The target is a DUF2867 domain-containing protein from Burkholderiales, or possibly one domain of it. Its site is a largely helical surface of aliphatic and aromatic side chains, interspersed with basic ones.

Target sequence: MQARILPAPIPADSEIKRRLPGADFHDCYTLPLADTRSPLQLYLHMLPRMPRWVSLMMALRNKVVGHMGLKNLGDFAHFDASRPLTDYRVGDQVGIFSIVYLSEREIILGDDDKHLNVQLSLHRPEGCDTLSASTIVHIHNWLGHLYMFFVTPMHKLIVPAVLRRV

The starting design is a 68-residue helical minibinder: GLSEDELARRLFEMVKSGKATPEEFRRLLDEMFRRYAAQLDDEEEIEMLRRFFDALYERYKALYRARQ

Predicted starting complex, target first:
């Protein structure tokens, strides 16, 4: 019934691959997806459909970052549902991330702070009916490494769960 | 009892120091799990939450062993 979500290499034609050098963490998951929705449409579709257990884990993440001096990014899923798709631009914040790159085949969301830089990609490779979700993290200091201790297992469970909501 | 903020703070400090035993770390994880699980009605969501805390425990055990 549900599409299989599998670990995979970051696609060769993905823009996020340019950010891979020097990364402390990266992964990629793929799933079959035959519809014609753009990466932006898919991102906006998934945000309000996150399971409650994911929301609780993001709340825990917010409590942990409070001890590190990082800002609380607020509601993970917040965005203006009435905003026309054509109005989105690089630099806009959607949820807790800002758009870093936007094309017909790929959106990259990111956040950079004093401890780490995280970038997330949703990519529709040319010529195949798939969706790839990639994550790349560059850690700036020891507190970033401590943060990633908690976040890495969270990420490995959350990403497939959110992708099932496409 | 301790607030969720205090539990999170203690878990953070245990990982930072690495001095707490895996059993001590697990006790706080179990308390946090109980509080978050109480906010869920769906058994599959509770199981996902359990898997997260179990993965965190395994990760702490590895950290603790590395420091022996």
């Amino acid at each position: 019934m549900q599409a299989r979500i599998l670990p995979a290499p970051i696609p060769a034609d993905s823009e996020i691959k340019r950010r891979l050098p020097g990364a402390d963490f990266h992964d990629c998951y793929t799933l079959p997806l035959a519809d014609t929705r753009s990466p932006l449409q898919l991102y906006l579709h998934m945000l309000p459909r996150m399971p409650r257990w994911v929301s609780l884990m993001m709340a825990l993440r917010n409590k942990v970052v409070g001890h590190m001096g990082l800002k609380n990014l607020g509601d993970f899923a917040h965005f203006d549902a009435s905003r026309p798709l054509t109005d989105y631009r690089v630099g806009d914040q959607v949820g807790i991330f800002s758009i870093v790159y936007l094309s017909e085949r790929e959106i990259i969301l990111g956040d950079d702070d004093k401890h780490l830089n995280v970038q997330l990609s949703l990519h529709r490779p040319e010529g195949c009916d798939t969706l790839s979700a990639s994550t790349i993290v560059h850690i700036h200091n020891w507190l970033g490494h401590l943060y990633m201790f908690f976040v890495t297992p969270m990420h490995k469970l959350i990403v497939p769960a959110v992708l099932r909501r496409v | 009892g301790l607030s969720e903020d205090e539990l999170a703070r203690r878990l953070f400090e245990m990982v930072k120091s690495g001095k707490a035993t895996p059993e001590e770390f697990r006790r706080l994880l179990d308390e946090m799990f109980r509080r978050y699980a109480a906010q869920l009605d769906d058994e599959e969501e509770i199981e996902m939450l359990r898997r997260f805390f179990d993965a965190l425990y395994e990760r702490y055990k590895a950290l603790y062993r590395a420091r022996q």

All structures and binding outcomes here are computed, not measured. Each trial mutates the binder and is compared with the baseline, the best design so far.

Consider R9->K + L56->I. Binder R9, in helix 1, rests against target H67, and binder L56, in helix 3, against target F149 and F150. Relative to the baseline, predicted affinity is sharply lowered. The lysine finds no steady partner, and the isoleucine keeps only target F150. Branching near the backbone may suit this aromatic patch poorly, though the trial cannot separate the two mutations.

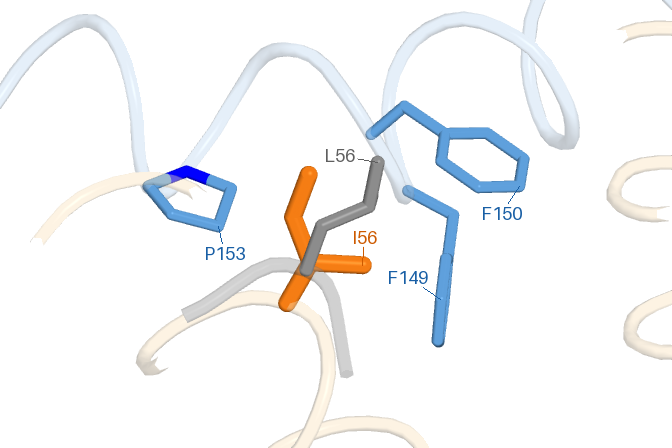
L56->I beside target F149, F150 and P153, with the old side chain gray, the new one orange and target residues blue. These views use one predicted model apiece and draw its polar contacts as dashes; the description keeps to bonds found in a majority of the models.

The next trial is M48->D, replacing a helix 3 methionine that lies against target W53 and L157. After this mutation, the binder is predicted to gain affinity. The aspartate gives up target L157, but still touches W53, hydrogen-bonds to it and forms a salt bridge with R164. Binder E45 also pairs with target R165. Acidic groups probably complement these neighboring arginines better than methionine can. M48->D joins the baseline.

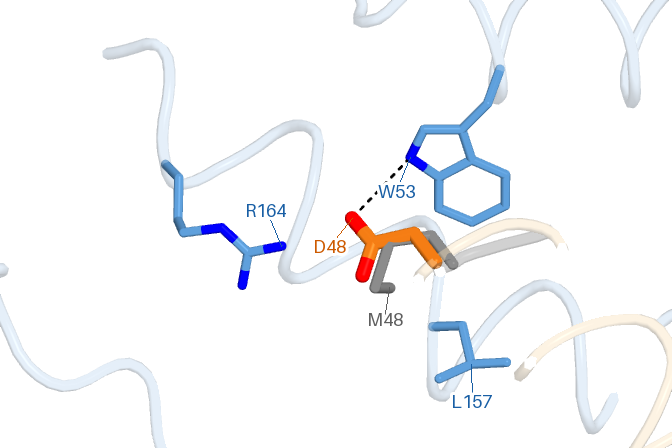
M48->D with target W53, L157 and R164.

Y36->L + L56->W alters two helices. Binder Y36, in helix 2, covers target L56, M57 and L60, while binder L56 meets target F149, F150 and P153. It would seem that the pair leaves predicted affinity far lower. The new leucine only grazes the tyrosine's partners. The tryptophan touches target M57, F150 and P153 and hydrogen-bonds to the F150 backbone, but helix 1 loses contacts with target K63 and F150 while gaining others. Thinner packing at one position or crowding at the other could be responsible.

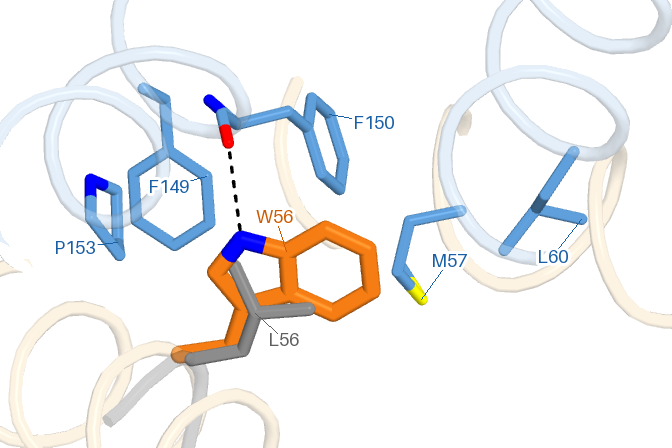
L56->W among target M57, L60, F149, F150 and P153.

Binder M32, in helix 2, touches target L60. If M32->F is introduced, the computed verdict for binding is no appreciable change. The ring meets the same leucine, and binder Q39 gains a hydrogen bond to target R52. Either nonpolar side chain appears adequate, and the baseline keeps methionine.

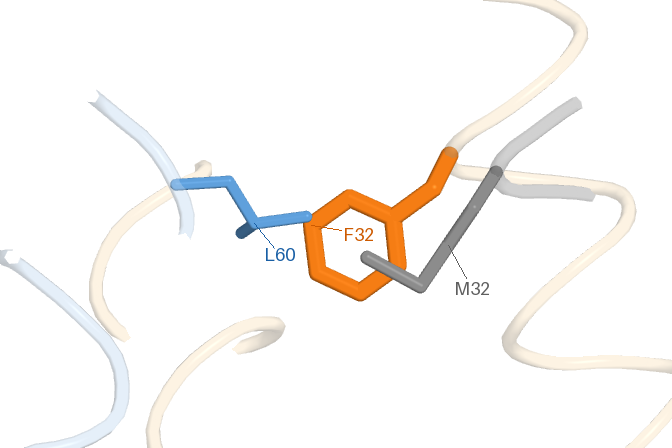
M32->F next to target L60.

Consider M32->L + Q39->D, both in helix 2. The methionine contacts target L60, and the glutamine lies against target L56 and makes a backbone hydrogen bond to target R52. Predicted affinity is lowered relative to the baseline. The leucine has no stable contact, and the aspartate retains only the hydrogen bond. Both replacements are shorter, so lost reach is a plausible cause, though neither can be singled out.

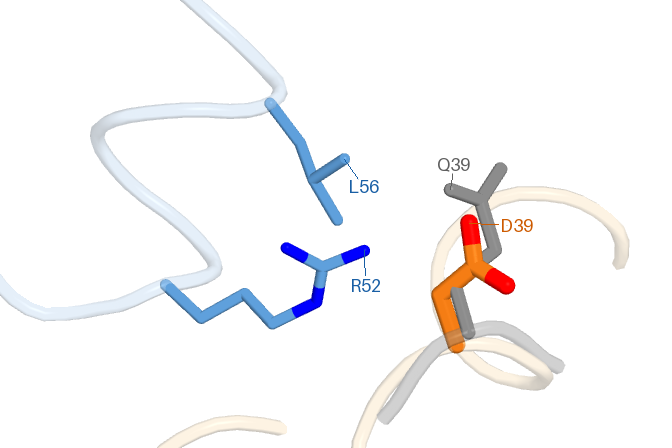
Q39->D near target R52 and L56.

L49->Y replaces a helix 3 leucine nestled against target W53 and M57. After this mutation, the binder shows a large loss in predicted affinity. The complex cannot be modelled with confidence, so the tyrosine's contacts are unknown. A bulky ring with a polar tip may not fit the leucine's nonpolar space.

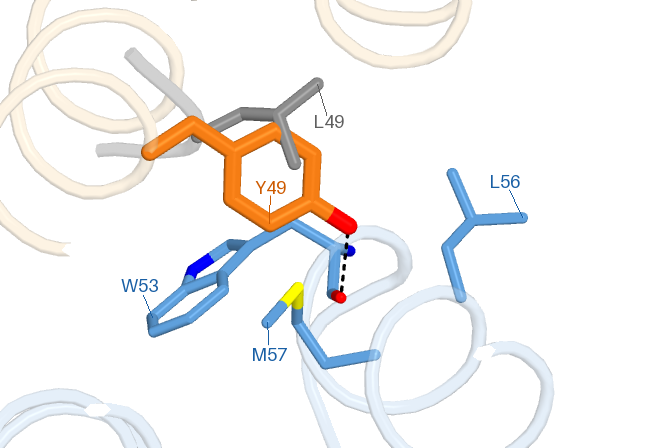
L49->Y with target W53, L56 and M57.

R9->Q removes the binder arginine that leans on target H67. It would seem to leave predicted affinity about where it was. The glutamine makes no lasting contact, which suggests that the arginine contributes little. That in turn points to L56->I as the likelier cause of the first trial's loss. The baseline stands.

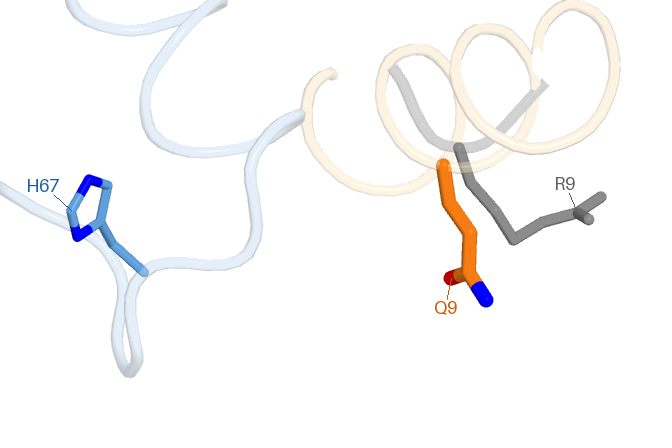
R9->Q beside target H67.

Binder E45, in helix 3, touches target P51, R52 and W53, hydrogen-bonds to the backbone of the latter two, and forms a salt bridge with target R165. If E45->I is introduced, the predicted verdict is severe impairment. No reliable bound arrangement emerges. Isoleucine can supply neither the side-chain hydrogen bonds nor the charge, so the mutation probably removes an anchor.

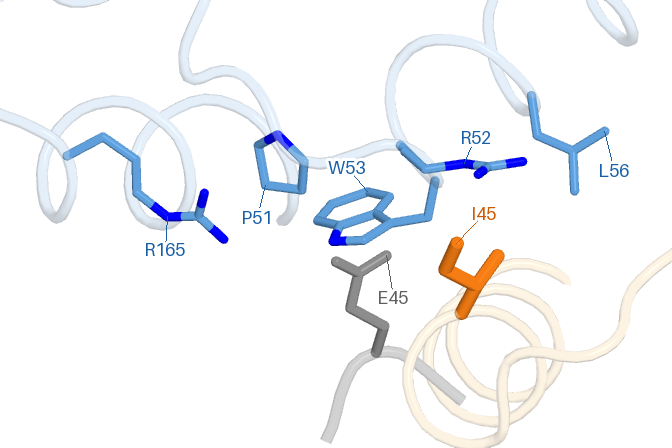
E45->I with target P51, R52, W53, L56 and R165.

Consider R9->H, again replacing the arginine beside target H67. Computed affinity is neither clearly raised nor lowered. Like glutamine, the histidine settles on no target residue, supporting the view that the arginine's contact is dispensable. The mutation is not retained.

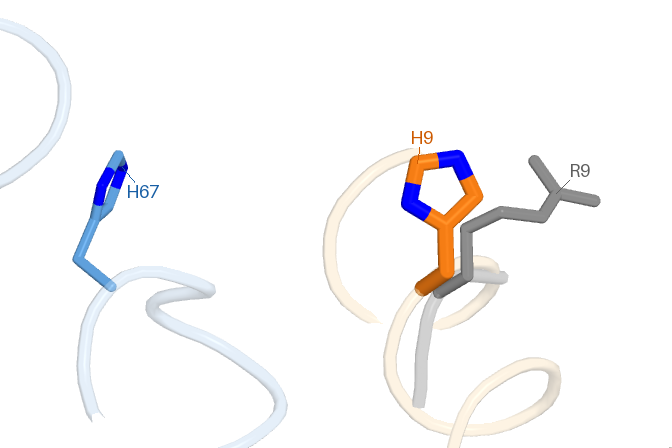
R9->H beside target H67.

In L40->F + F53->L, the binder's L40, in the loop between helices 2 and 3, contacts target R52, W53 and L56, and its F53, in helix 3, contacts target M57. After these mutations, the binder is expected to lose affinity. The new phenylalanine keeps the loop's partners, but the new leucine falls away from the target, and helix 1 contacts shift. Lost packing on target M57 is one possible explanation, and excess bulk in the loop is another.

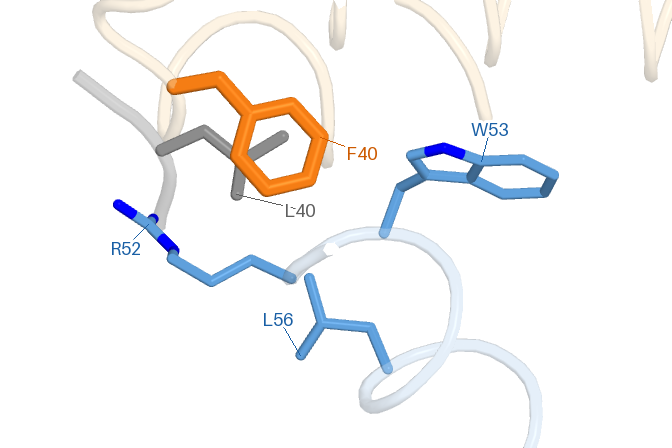
L40->F against target R52, W53 and L56.

F52->W enlarges a helix 3 ring surrounded by target W53, M57, P153, M154 and L157. It would seem that predicted affinity stays much where it was. The tryptophan loses target W53, keeps the rest and hydrogen-bonds to the backbone of target F150. Helix 1 meanwhile trades contacts with target K63 for nonpolar ones. The gains and losses may cancel, and the baseline keeps phenylalanine.

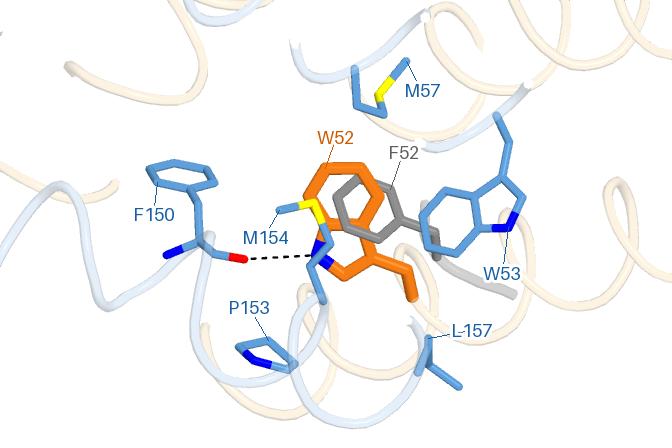
F52->W among target W53, M57, F150, P153, M154 and L157.

L40->I swaps the loop leucine that meets target R52, W53 and L56 for its isomer. If it is introduced, the modelled verdict is essentially no change. The isoleucine holds target W53 and L56 but lets go of R52, as does the backbone hydrogen bond from binder Q39. The nonpolar contacts seem to matter most here. Leucine stays in the baseline.

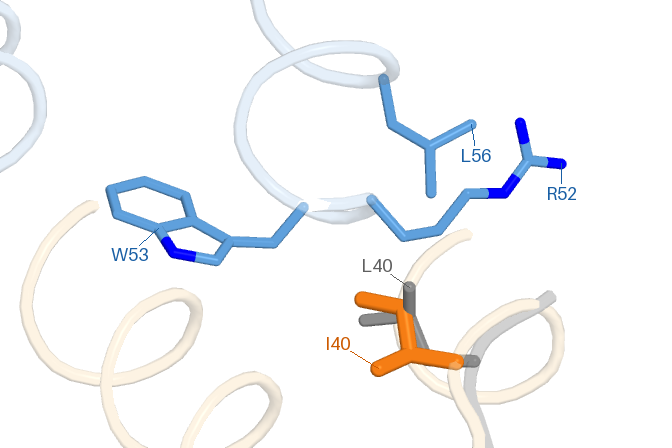
L40->I against target R52, W53 and L56.

Consider F52->Y + L56->M in helix 3. The phenylalanine sits among target W53, M57, P153, M154 and L157, and the leucine meets target F149, F150 and P153. Predicted affinity is neither appreciably raised nor lowered. The tyrosine preserves the ring's contacts, while the methionine keeps only target F149. Flexible methionine may be accommodated more easily than isoleucine or tryptophan, since contacts alone do not explain the tolerance. Neither mutation is carried forward.

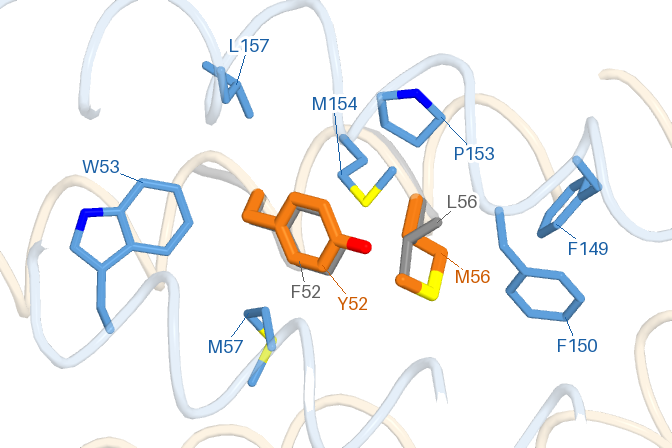
F52->Y + L56->M with target W53, M57, F149, F150, P153, M154 and L157.

R9->M + R59->Q replaces two binder arginines. The first touches target H67. The second, in helix 3, lies against target F149, T152 and P153 and hydrogen-bonds to the F149 backbone. After these mutations, the binder shows a predicted gain in affinity. The methionine reaches target V64 as well as H67, while the glutamine keeps everything except T152. Helix 1 also gains contacts with target L60, L146 and F150 and loses some with K63. Better nonpolar packing along that helix may explain the gain. Both mutations join the baseline.

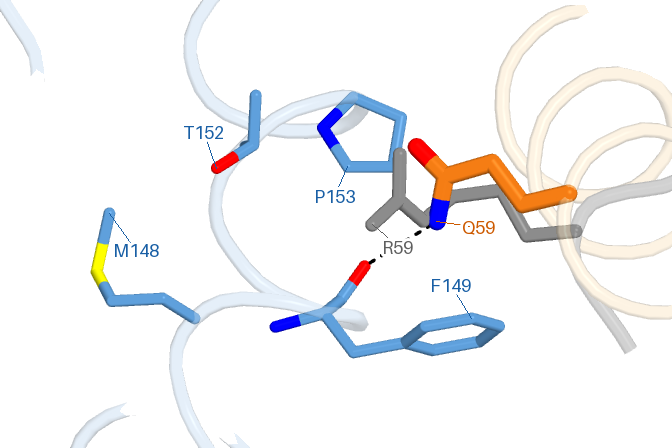
R59->Q with target M148, F149, T152 and P153.

Q59->R reverses one of those mutations, replacing the glutamine that touches target F149 and P153 and bonds to the F149 backbone. It would seem to leave predicted affinity about where it was. The arginine keeps the hydrogen bond and the packing on target F149, though not P153. Since either residue serves, R9->M probably accounts for most of the preceding gain. The baseline keeps glutamine.

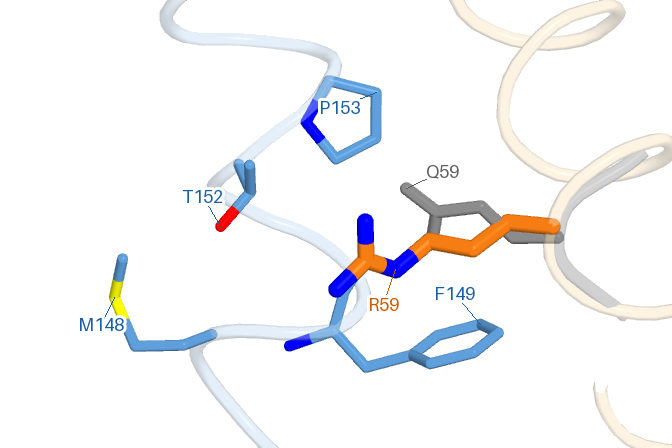
Q59->R with target M148, F149, T152 and P153.

Binder L40 still rests on target R52, W53 and L56. If L40->K is introduced, the computed verdict for binding is heavy impairment. The lysine variant yields no trustworthy placement on the target. A positive charge against nonpolar side chains and beside an arginine is probably costly, whereas isoleucine preserved the position's hydrophobic character.

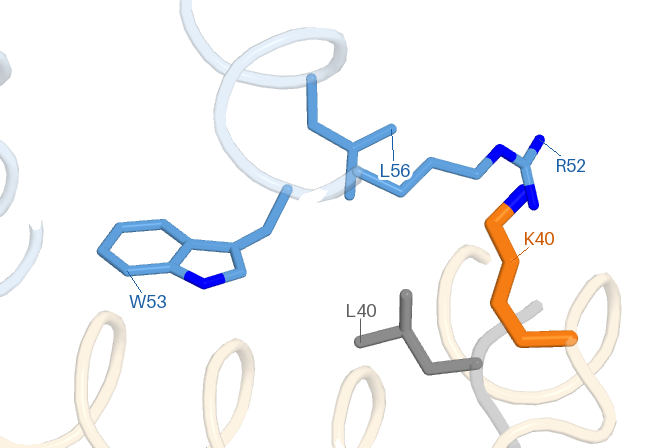
L40->K with target R52, W53 and L56.

Consider Q39->R, at the binder glutamine that touches target L56 and makes a backbone hydrogen bond to target R52. Predicted affinity is not noticeably raised or lowered. The arginine keeps the bond and loses the leucine contact, as aspartate did. That contact thus seems expendable, and the earlier paired loss may owe more to M32->L or to some other effect of aspartate. The baseline is unchanged.

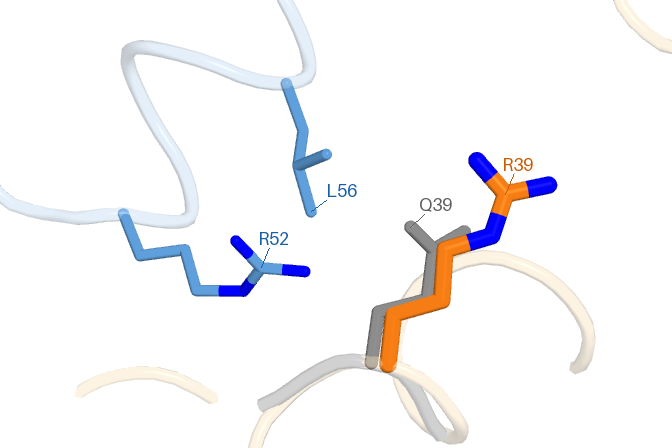
Q39->R near target R52 and L56.

The best design overall carries R9->M + M48->D + R59->Q. It is predicted to bind far better than the starting design, and its interface is modelled with confidence.

Final sequence: GLSEDELAMRLFEMVKSGKATPEEFRRLLDEMFRRYAAQLDDEEEIEDLRRFFDALYEQYKALYRARQ

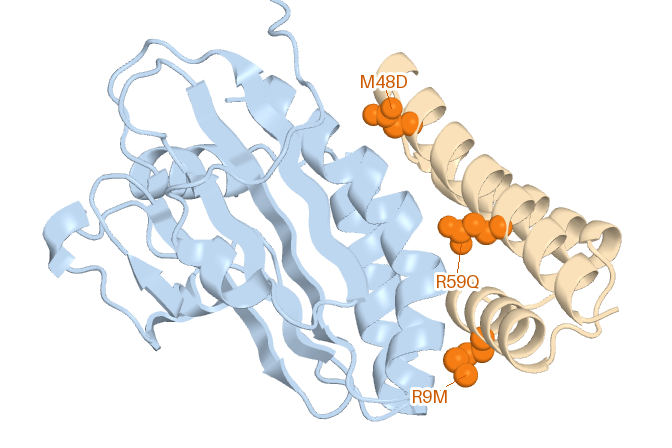
The whole final complex, with the target pale blue, the binder pale orange and side chains that differ from the start as orange spheres.

On this target, the predictions favor a nonpolar binding face with an acidic edge. At that edge, binder E45 engages the backbone of target R52 and W53 and the charge of R165, while binder D48, joined by E44 in the final model, pairs with target R164. Beside it, the predictions favor aliphatic side chains at binder positions 40 and 49, against target W53, L56 and M57. Binder position 52 accepts phenylalanine, tyrosine or tryptophan, and leucine or methionine at 56 suits target F149. In helix 1, methionine at 9 appears preferable against target V64 and H67, while binder L11, F12 and V15, none of them varied, cover the patch around target F150. Binder positions 39 and 59 each accept glutamine or arginine.

The predictions disfavor lysine at binder position 40, isoleucine in place of the acid at 45 and tyrosine at 49. With less certainty, because the evidence comes from paired mutations, they also discourage isoleucine or tryptophan at 56 and leucine in place of binder M32, Y36 or F53.